# Side-chain swaps in a nanobody against GTP cyclohydrolase 1

The nanobody covers a patch of an alphaproteobacterial GTP cyclohydrolase 1 where a loop bearing an exposed phenylalanine lies near a strand and a helix rich in charged residues. All structures and outcomes here come from computed predictions, and none is measured.

Target sequence: MDLCEGGLAADVNYSGTASLCGSRSRPNDADIERAVSILISATGDDPMREGLVGTPERVARAWREWFGGYAIDPATLLTRTFGEALEYQDTIMLRAIPLTSTCEHHLAPITGFAHVAYRPASRVVGISKLSRLVDAFARRLQLQERLTRQIGQTLEDVLKPRGVAVVIEASHGCMSGRGVRQHGVSMVTHCWLGEFNDDQQLRRDLLAALPLGGTGR

Starting nanobody: QVQLVESGGGLVQAGGSLRLSCAVSGRTDGIGLVGWFRQAPGKEREFVAGIIWNQRIKYVADSAKGRFTISRDNAKNSVYLQMDSLKPEDTALYYCAAEDLSIVSSDDVDDDMDYWGQGTQVTVSS

This is the structural model for those sequences.
């Protein structure tokens, strides 16, 4: 239960006041730096040694970059559209979009590629917007399956296409760093909507065109 | 860096035809959509037609459908807009524009396209 018993919707909007129930302020840089120093100390190393004394500040700056996607409404990336010009049901696809995200379980990196396709009905966006859509969702705490679905659902909701396909192949730091791990293990997730959900041949054709298999080839 | 140079504008009577050309030079391996936009005085810039560089997919705005045709010459790295049955309301400054697919960051706010030409004037007399 994220809300107090009897809590109201106002308790879900956090602000700069001290949190009692459902309210919280965003930490300032000093608070972030202090937290990083504590995590460094927890390793058993000396947070004041020359190589580490600047690490809290560097992590605080990196944190804003890594999680900048929370400040972006991904739907707005798709608002400028073009009129319909397609004579047939052509698939628009951008392959091998670089993907860097953070797994919410252990804050470990997720790295790999996203492949995004849609079959337009009446609305088309610039192809570069597909990359930016991926980036906006990837720069958040994520699960790979949720990331895949969020990208696909946003395309569906904004463009209302005849079909959407999203395929992500990515490696997870927590998987590669635990126990005897083989480098090159990756997770593949899919989101199929509309015609891609209904037509196995479209899925097979799309998958056959993708450079899956760990090297991005 | 990509450079776009338009040509082919001019004065034409209603019902006439013009062919606009956009020469695309520089690093072309990262280009996505290449398109034509127009802006009449006092109006917002609007999309006219475009072509996805690598997939031969063409888009034409409803106002131009059936009258304008976009095509690409791969050998010359050029995109053409054939404008037929021109009307006075087609009078505008026509721009060629292109996307840069190497830009992946969602932090960049842009006006849909990453490169813009200087524009070529089309004037349709009644």
């Amino acid at each position: 239960m994220d809300l107090c018993e009897g809590g109201l919707a106002a308790d879900v909007n956090y602000s700069g006041t001290a949190s009692l129930c459902g309210s919280r302020s965003r930490p300032n840089d000093a608070d972030i730096e202090r937290a990083v120093s504590i995590l460094i100390s927890a390793t058993g190393d000396d947070p004041m040694r020359e190589g580490l004394v600047g690490t809290p500040e560097r992590v605080a700056r990196a944190w804003r970059e890594w999680f900048g996607g929370y400040a972006i409404d991904p739907a707005t990336l798709l608002t400028r559209t073009f009129g319909e010009a397609l004579e047939y049901q052509d698939t628009i696809m951008l392959r091998a979009i670089p993907l860097t995200s953070t797994c919410e379980h252990h804050l470990a990196p997720i790295t790999g590629f996203a492949h995004v396709a849609y079959r337009p009905a009446s609305r088309v966006v610039g192809i570069s917007k597909l990359s930016r859509l991926v980036d906006a969702f990837a720069r958040r705490l994520q699960l790979q399956e949720r990331l895949t679905r969020q990208i696909g659902q946003t395309l569906e909701d904004v463009l209302k296409p005849r079909g959407v396909a999203v395929v992500i192949e990515a490696s997870h730091g927590c998987m590669s760093g635990r126990g005897v791990r083989q480098h090159g293990v990756s997770m593949v997730t899919h989101c199929w909507l509309g015609e891609f959900n209904d037509d196995q041949q479209l899925r097979r054709d799309l998958l056959a065109a993708l450079p899956l298999g760990g090297t991005g080839r | 860096q990509v450079q776009l140079v338009e040509s082919g504008g001019g004065l034409v009577q209603a019902g006439g035809s013009l062919r606009l050309s956009c020469a695309v030079s520089g690093r072309t391996d990262g280009i996505g959509l290449v398109g034509w936009f127009r802006q009449a005085p006092g109006k917002e810039r609007e999309f006219v037609a475009g072509i996805i560089w690598n997939q031969r997919i063409k888009y034409v705005a409803d106002s131009a459908k059936g009258r304008f045709t976009i095509s690409r010459d791969n050998a010359k790295n050029s995109v053409y807009l054939q404008m037929d049955s021109l009307k006075p309301e087609d009078t505008a400054l026509y721009y060629c524009a292109a996307e840069d697919l190497s830009i992946v960051s969602s932090d960049d706010v842009d006006d849909d396209m990453d490169y813009w030409g200087q524009g070529t004037q089309v004037t349709v007399s009644s």

Numbering runs sequentially along each chain, without an antibody scheme. At the start, binder Leu33, Phe37 and Phe47 gather around target Phe82, while binder Glu99 hydrogen-bonds to target Ile127 and Ser128. Each candidate is built on the incumbent, the best design so far, and compared with it. Every swap is in the binder.

## Candidate 1: Tyr59→Arg, Leu101→Ile, Ser106→Arg, Asp107→Asn

In CDR2, Tyr59 rests on target Leu86 and Val124. In CDR3, Leu101 lies against target Ile127 and Ser128, Ser106 hydrogen-bonds to target Asp135 and Arg139, and Asp107 forms a salt bridge with that arginine.

The candidate is predicted to bind worse, so the starting design stays. Its placement is too uncertain to assign contacts. Extra positive charge near the target's arginines may hurt, but no swap can be singled out.

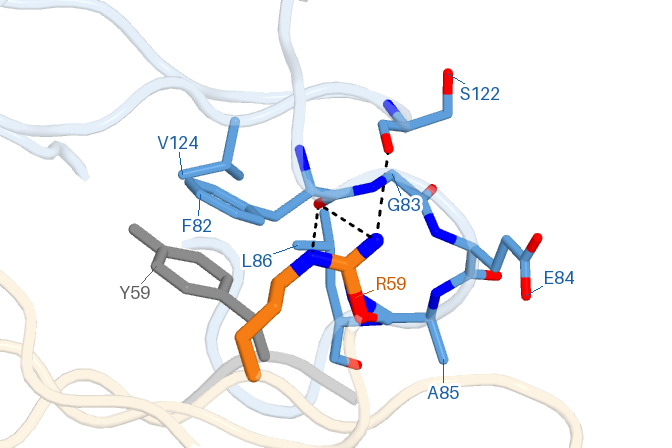
Tyr59→Arg, with the old side chain in gray, the new one in orange, and target residues including Phe82, Leu86 and Val124 in blue. Here and below, any dashes link polar atoms that lie close in one sampled model; only those that persist from model to model count as bonds in the text.

## Candidate 2: Lys58→Arg

Lys58 in CDR2 only grazes target Ala85 and Leu86. Predicted binding is about the same with arginine, and the swap is not kept. The new residue brushes target Glu87, and trading positive side chains at so loose a contact probably matters little.

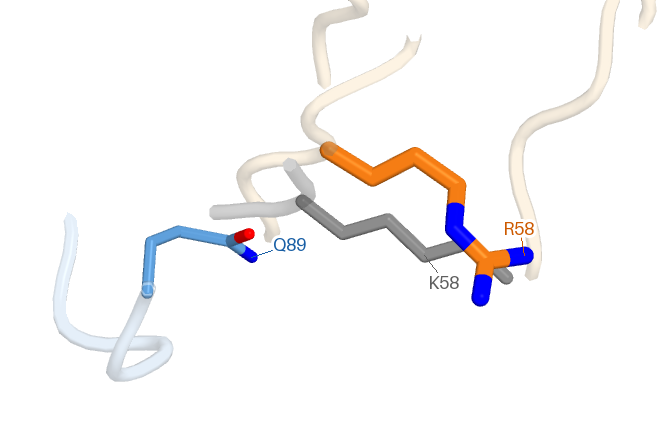
Lys58→Arg, shown with target Gln89.

## Candidate 3: Leu33→Met, Tyr59→Leu, Asp107→Pro, Asp112→Thr

Leu33 in CDR1 touches target Phe82, and Tyr59 meets target Leu86 and Val124. In CDR3, Asp107 and Asp112 form salt bridges with target Arg139 and Arg80, respectively.

This combination is expected to be a stronger binder and becomes the incumbent. Met33 stays against target Phe82, and Leu59 contacts both that ring and target Val124. Pro107 has no lasting partner, Thr112 skims the target, and binder Ser106 loses its hydrogen bonding to target Asp135. A better hydrophobic fit may outweigh the lost salt bridges, though the credit belongs to the set.

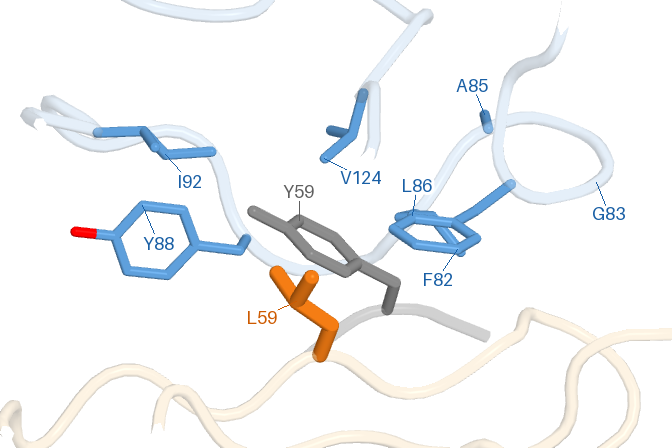
Tyr59→Leu among target residues including Phe82, Leu86 and Val124.

## Candidate 4: Val104→Ser

Val104 in CDR3 lightly touches Ser131, Arg132 and Asp135 on the target. With serine, the design is predicted to bind better and takes over as incumbent.

Ser104 itself makes only faint contact. Elsewhere, binder Asp62 reaches target Ala85, while binder Ile103 and the backbone of binder Asp100 engage target Arg132. A small polar residue may help the loop settle against this charged surface.

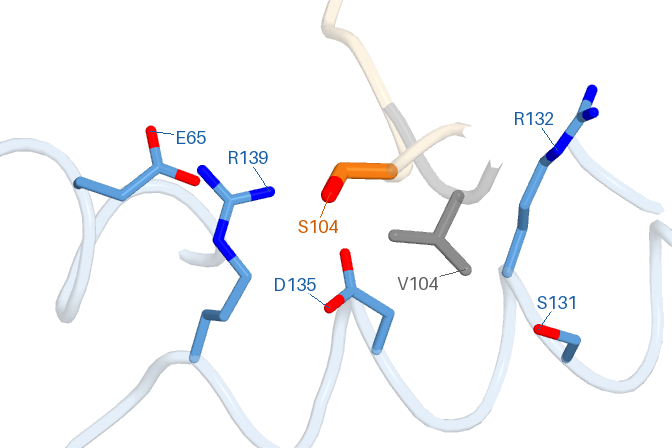
Val104→Ser beside target Ser131, Arg132, Asp135 and Arg139.

## Candidate 5: Val109→Pro

Val109 in CDR3 just reaches target Arg80. The proline variant is expected to be a much weaker binder and is dropped.

Pro109 leans on target Thr76, but the contacts just gained by binder Asp62, Asp100 and Ile103 disappear. Proline restricts the backbone and lacks an amide hydrogen, so it may force an unsuitable loop shape.

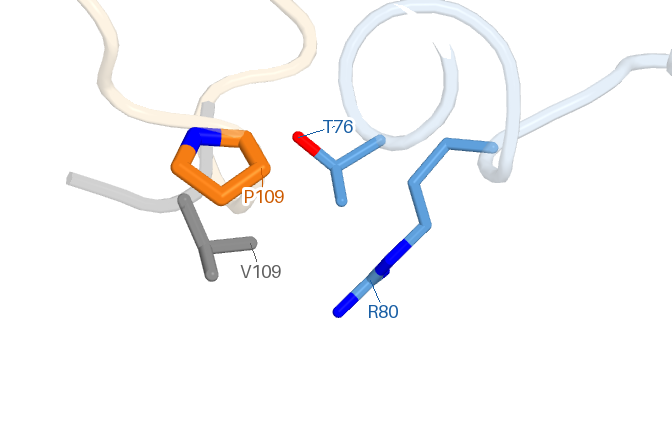
Val109→Pro with target Thr76 and Arg80.

## Candidate 6: Ser104→Phe, Ser105→Leu, Val109→Gly, Thr112→Tyr

Within CDR3, Ser104 and Val109 hardly meet the target, and Thr112 now sits against target Phe82. Ser105 touches target Arg132 and hydrogen-bonds to target Asp135, Ala136 and Arg139.

Predicted binding is essentially unchanged, and the incumbent stays. Phe104 contacts target Ser131 and Asp135, Leu105 rests on target Arg139, the Gly109 backbone bonds to target Lys129, and Tyr112 lies against target Arg80 and Phe82. These gains may be offset by losing binder Ser105's hydrogen bonds and a salt bridge from binder Asp110 to target Arg132.

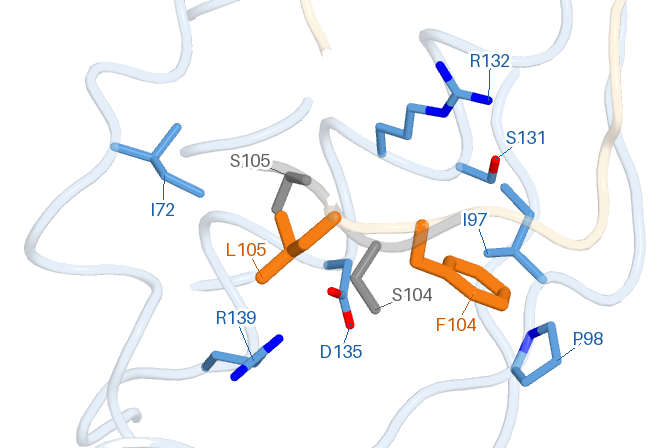
Ser104→Phe and Ser105→Leu near target Ser131, Arg132, Asp135 and Arg139.

## Candidate 7: Ser105→Asp

Ser105 uses both its hydroxyl and its backbone to bond with target Asp135. Aspartate here is predicted to bind far worse, leaving the incumbent in place.

No reliable binding arrangement emerges. A plausible cause is repulsion from target Asp135, despite the nearby arginines. Loss of the hydroxyl alone is less convincing, since leucine is tolerated within candidate 6.

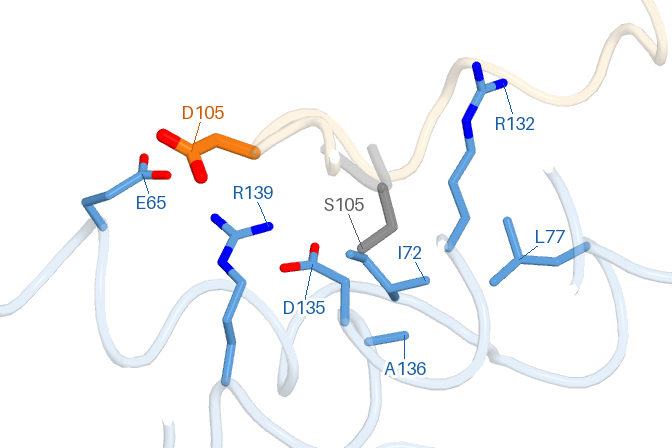
Ser105→Asp laid onto the earlier design's pose, with target Arg132, Asp135, Ala136 and Arg139.

## Candidate 8: Ile52→Arg

Ile52 in CDR2 makes a hydrophobic contact with target Ile127. A much weaker binder is expected from this swap, and it is discarded. The prediction does not settle on a dependable complex, perhaps because a long, charged side chain is hard to bury against a nonpolar patch.

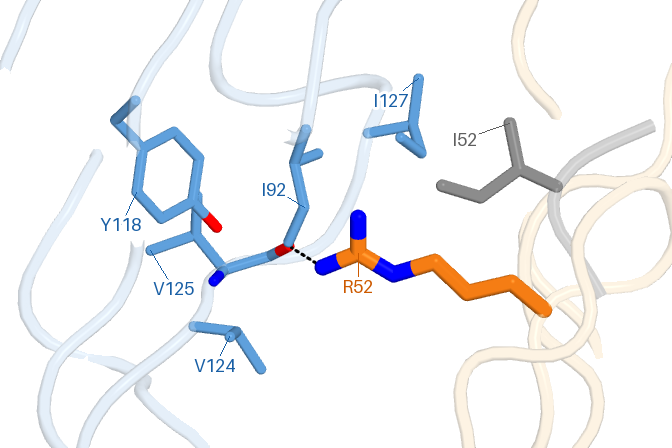
Ile52→Arg near target Ile92, Val124 and Ile127.

## Candidate 9: Ser105→Glu

Ser105 sits in the polar network around target Asp135, Ala136 and Arg139. The glutamate variant is predicted to bind far worse and is set aside. Its contacts cannot be assigned with confidence. Both acidic replacements fare alike despite their different lengths, which suggests that negative charge is the problem.

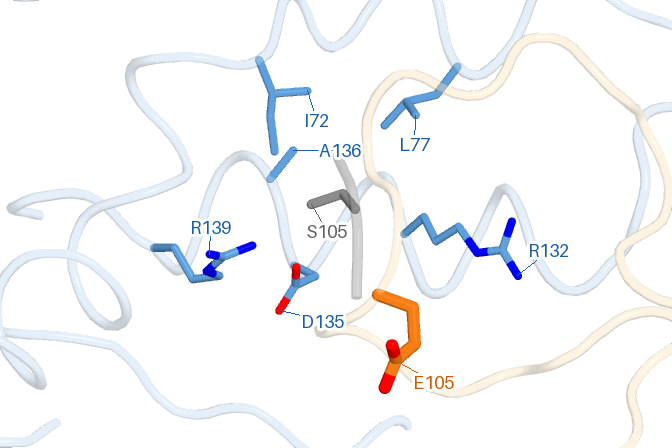
Ser105→Glu laid onto the earlier design's pose, beside target Arg132, Asp135 and Arg139.

## Candidate 10: Ser106→Arg

In the incumbent, Ser106 of CDR3 only brushes target Ile72. This candidate is expected to be a weaker binder and is not carried forward.

Arg106 hydrogen-bonds to target Ser128 but presses against the like charge of target Arg132. Binder Asp100 loses its backbone bond to that arginine, and binder Glu99 and Leu101 lose packing against target Ser128 and Leu94, respectively. Repulsion probably costs more than the new bond returns, which would also fit candidate 1.

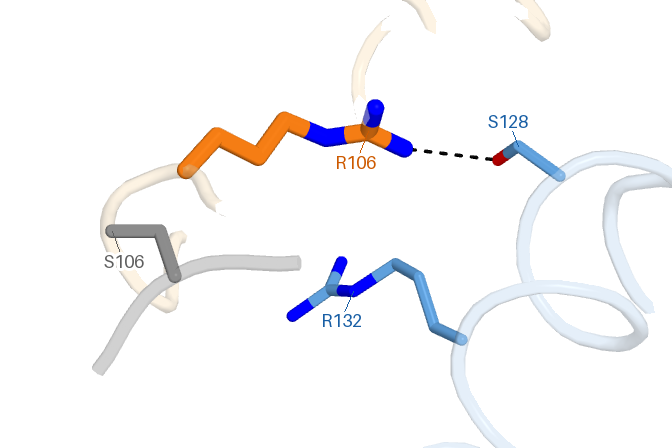
Ser106→Arg with target Ser128 and Arg132, the old binder laid onto the new pose.

## Candidate 11: Met113→Phe

Met113, late in CDR3, lies against target Phe82. With phenylalanine, the design is predicted to bind far better and becomes the incumbent.

Phe113 keeps the same partner, and the nanobody shifts on the target. Binder Ile52 gains contact with target Ile92, binder Gln55 bonds to the backbone of target Thr91, and binder Ile57 moves from target Tyr88 to Asp90. Binder Asp62 and Asp100 give up their links to target Ala85 and Arg132. Packing ring against ring may seat the nanobody so that CDR2 fits the target strand more closely.

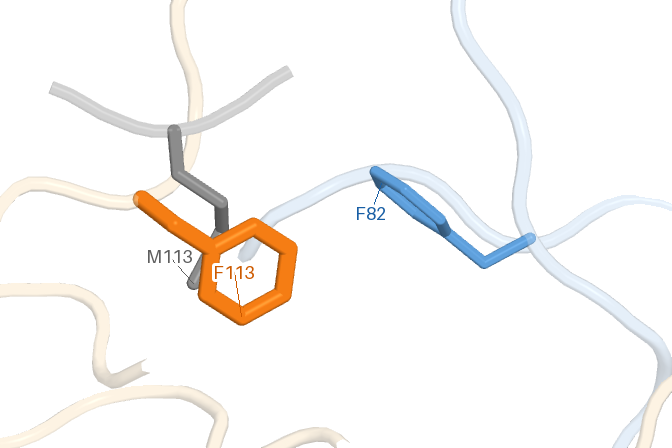
Met113→Phe next to target Phe82.

## Candidate 12: Gly32→Arg, Ile52→Leu, Leu101→Gln, Ser105→Tyr

Gly32 in CDR1 skims target Ile127, against which binder Ile52 and Leu101 both rest. Ser105 now only grazes target Arg132.

The result is expected to be a far weaker binder, so the incumbent holds. No trustworthy pose is found. Added bulk and polarity around target Ile127 may disrupt its hydrophobic cover, but the swaps' effects cannot be separated.

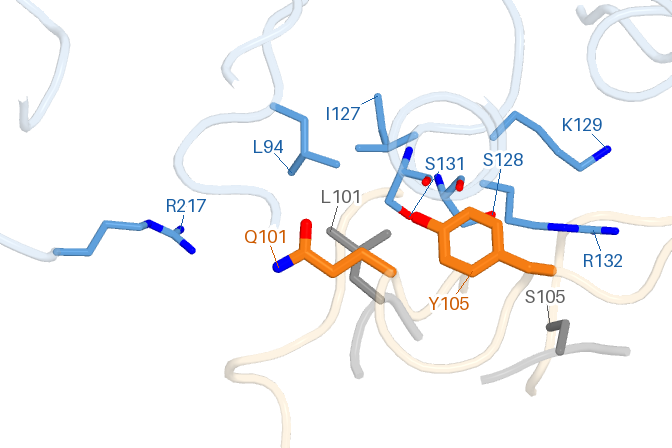
Ser105→Tyr and Leu101→Gln laid onto the earlier design's pose, with target Ile127, Ser128 and Arg132.

## Candidate 13: Pro107→Asp

Pro107 touches target Ile72, and its backbone hydrogen-bonds to target Arg132. Restoring the original aspartate leaves predicted binding about level, and proline stays.

Asp107 has only a marginal contact with target Arg132. The contacts do not explain why the loss costs so little, but proline appears dispensable in this background.

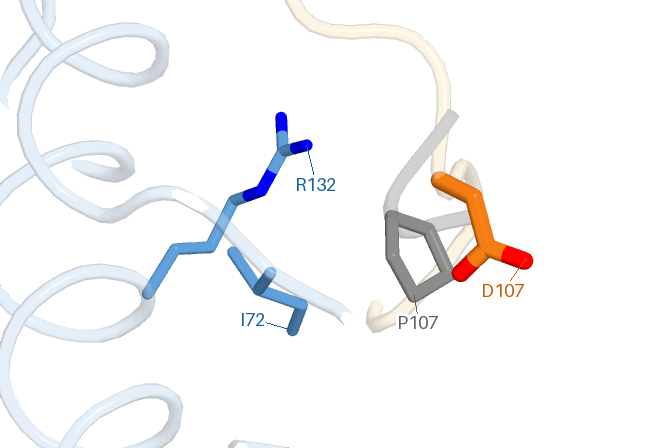
Pro107→Asp with target Ile72 and Arg132.

## Candidate 14: Lys58→Arg

Lys58 now lies against target Leu86, and their backbones share a hydrogen bond. The candidate is expected to bind about as well as the incumbent, which is retained.

Arg58 preserves those contacts and adds a salt bridge to target Glu87. The backbone bond is available to either residue, and the bridge may add little because water competes for surface charges.

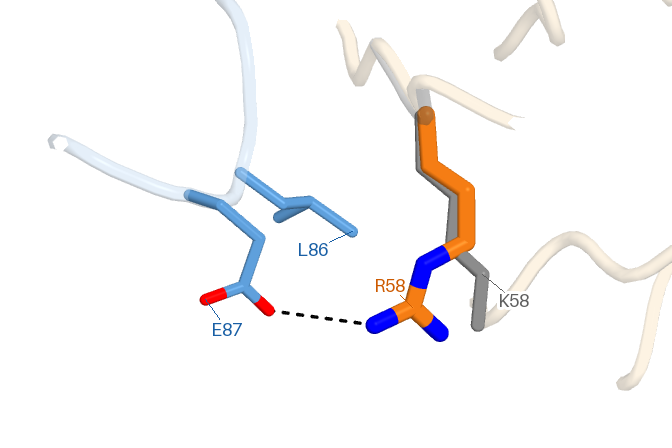
Lys58→Arg beside target Leu86 and Glu87.

## Candidate 15: Met33→His, Leu59→Tyr, Ser106→Ile, Pro107→Arg

Met33 loosely borders target Phe82 and Val124 through Ile127, while Leu59 contacts target Glu84, Ala85 and Val124. The backbones of Ser106 and Pro107 bond to target Arg132.

This set is predicted to bind much worse and is dropped. His33 bonds to the backbone of target Val125, and Tyr59 spreads over target Phe82, Gly83, Leu86 and Val124. Binder Lys58 switches its backbone pairing from target Leu86 to Glu87, binder Gln55 releases target Thr91, and neither Ile106 nor Arg107 bonds to target Arg132. A displaced CDR2 and a looser CDR3 may share the blame.

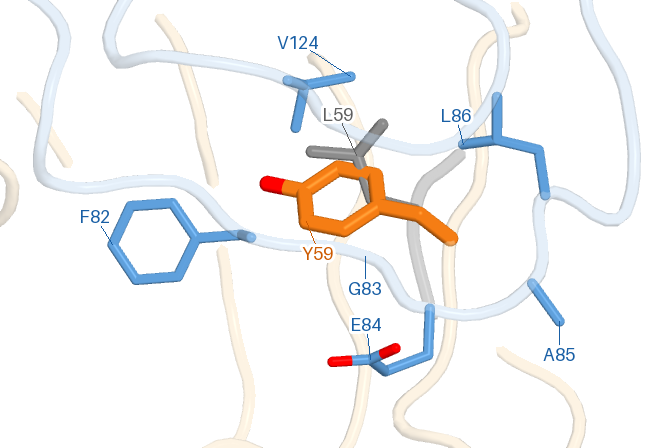
Leu59→Tyr with target Phe82 through Leu86 and Val124.

## Candidate 16: Gly32→Val, Gln55→Phe, Asp110→Glu, Thr112→Ala

Gly32 sits at the edge of target Ile127, and Gln55 in CDR2 bonds to the backbone of target Thr91 and Met93. In CDR3, Asp110 pairs with target Lys129 and Thr112 touches target Phe82.

A far weaker binder is expected, and the incumbent remains. The modelled complex is too uncertain to read. Phenylalanine cannot reproduce glutamine's side-chain hydrogen bonds, which is one possible cause among these simultaneous changes.

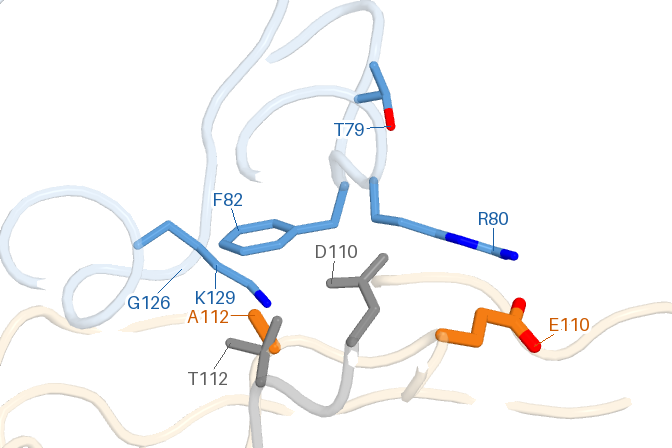
Thr112→Ala and Asp110→Glu near target Arg80, Phe82 and Lys129.

## The resulting design

Candidate 11 is the overall best and is predicted to bind far better than the starting nanobody. It carries Leu33→Met, Tyr59→Leu, Val104→Ser, Asp107→Pro, Asp112→Thr and Met113→Phe, and its interface is modelled with confidence.

Final nanobody: QVQLVESGGGLVQAGGSLRLSCAVSGRTDGIGMVGWFRQAPGKEREFVAGIIWNQRIKLVADSAKGRFTISRDNAKNSVYLQMDSLKPEDTALYYCAAEDLSISSSPDVDDTFDYWGQGTQVTVSS

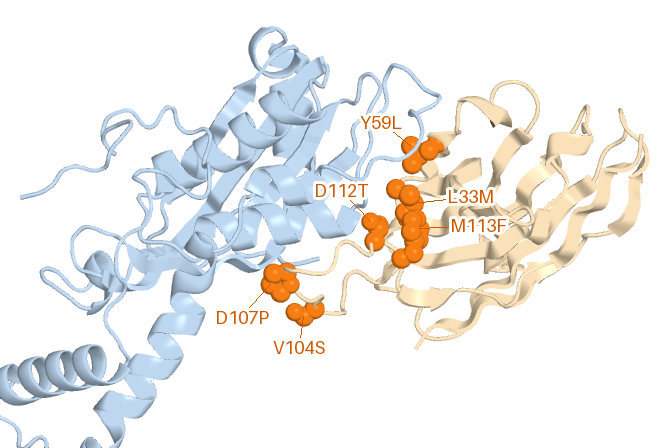
The whole final complex, with the target in pale blue, the binder in pale orange, and side chains that differ from the start as orange spheres.

## What this target wants from a binder

The predictions favor an aromatic enclosure for target Phe82, built from binder Phe37, Phe47 and Phe113, with Thr112 alongside. They also favor aliphatic side chains at binder Ile52, Ile57, Leu59 and Leu101, which together cover target Ile92, Val124 and Ile127.

Polar contacts surround this core. Binder Gln55 bonds to the backbone of target Thr91 and Met93, binder Glu99 to target Ile127 and Ser128, and binder Asp110 and Lys65 pair with target Lys129 and Glu84, respectively, though none is tested alone. Backbone bonds join binder positions 58 and 60 to the target loop, and positions 106, 107 and 109 to target Arg132. Serine is favored over valine at binder position 104, while lysine or arginine serves at 58 and proline or aspartate at 107.

In the backgrounds tested, the predictions disfavor arginine at binder positions 52 and 106, an acidic residue at 105, and proline at 109. They also suggest caution with swaps that gain a local contact while unsettling CDR2 or CDR3 elsewhere.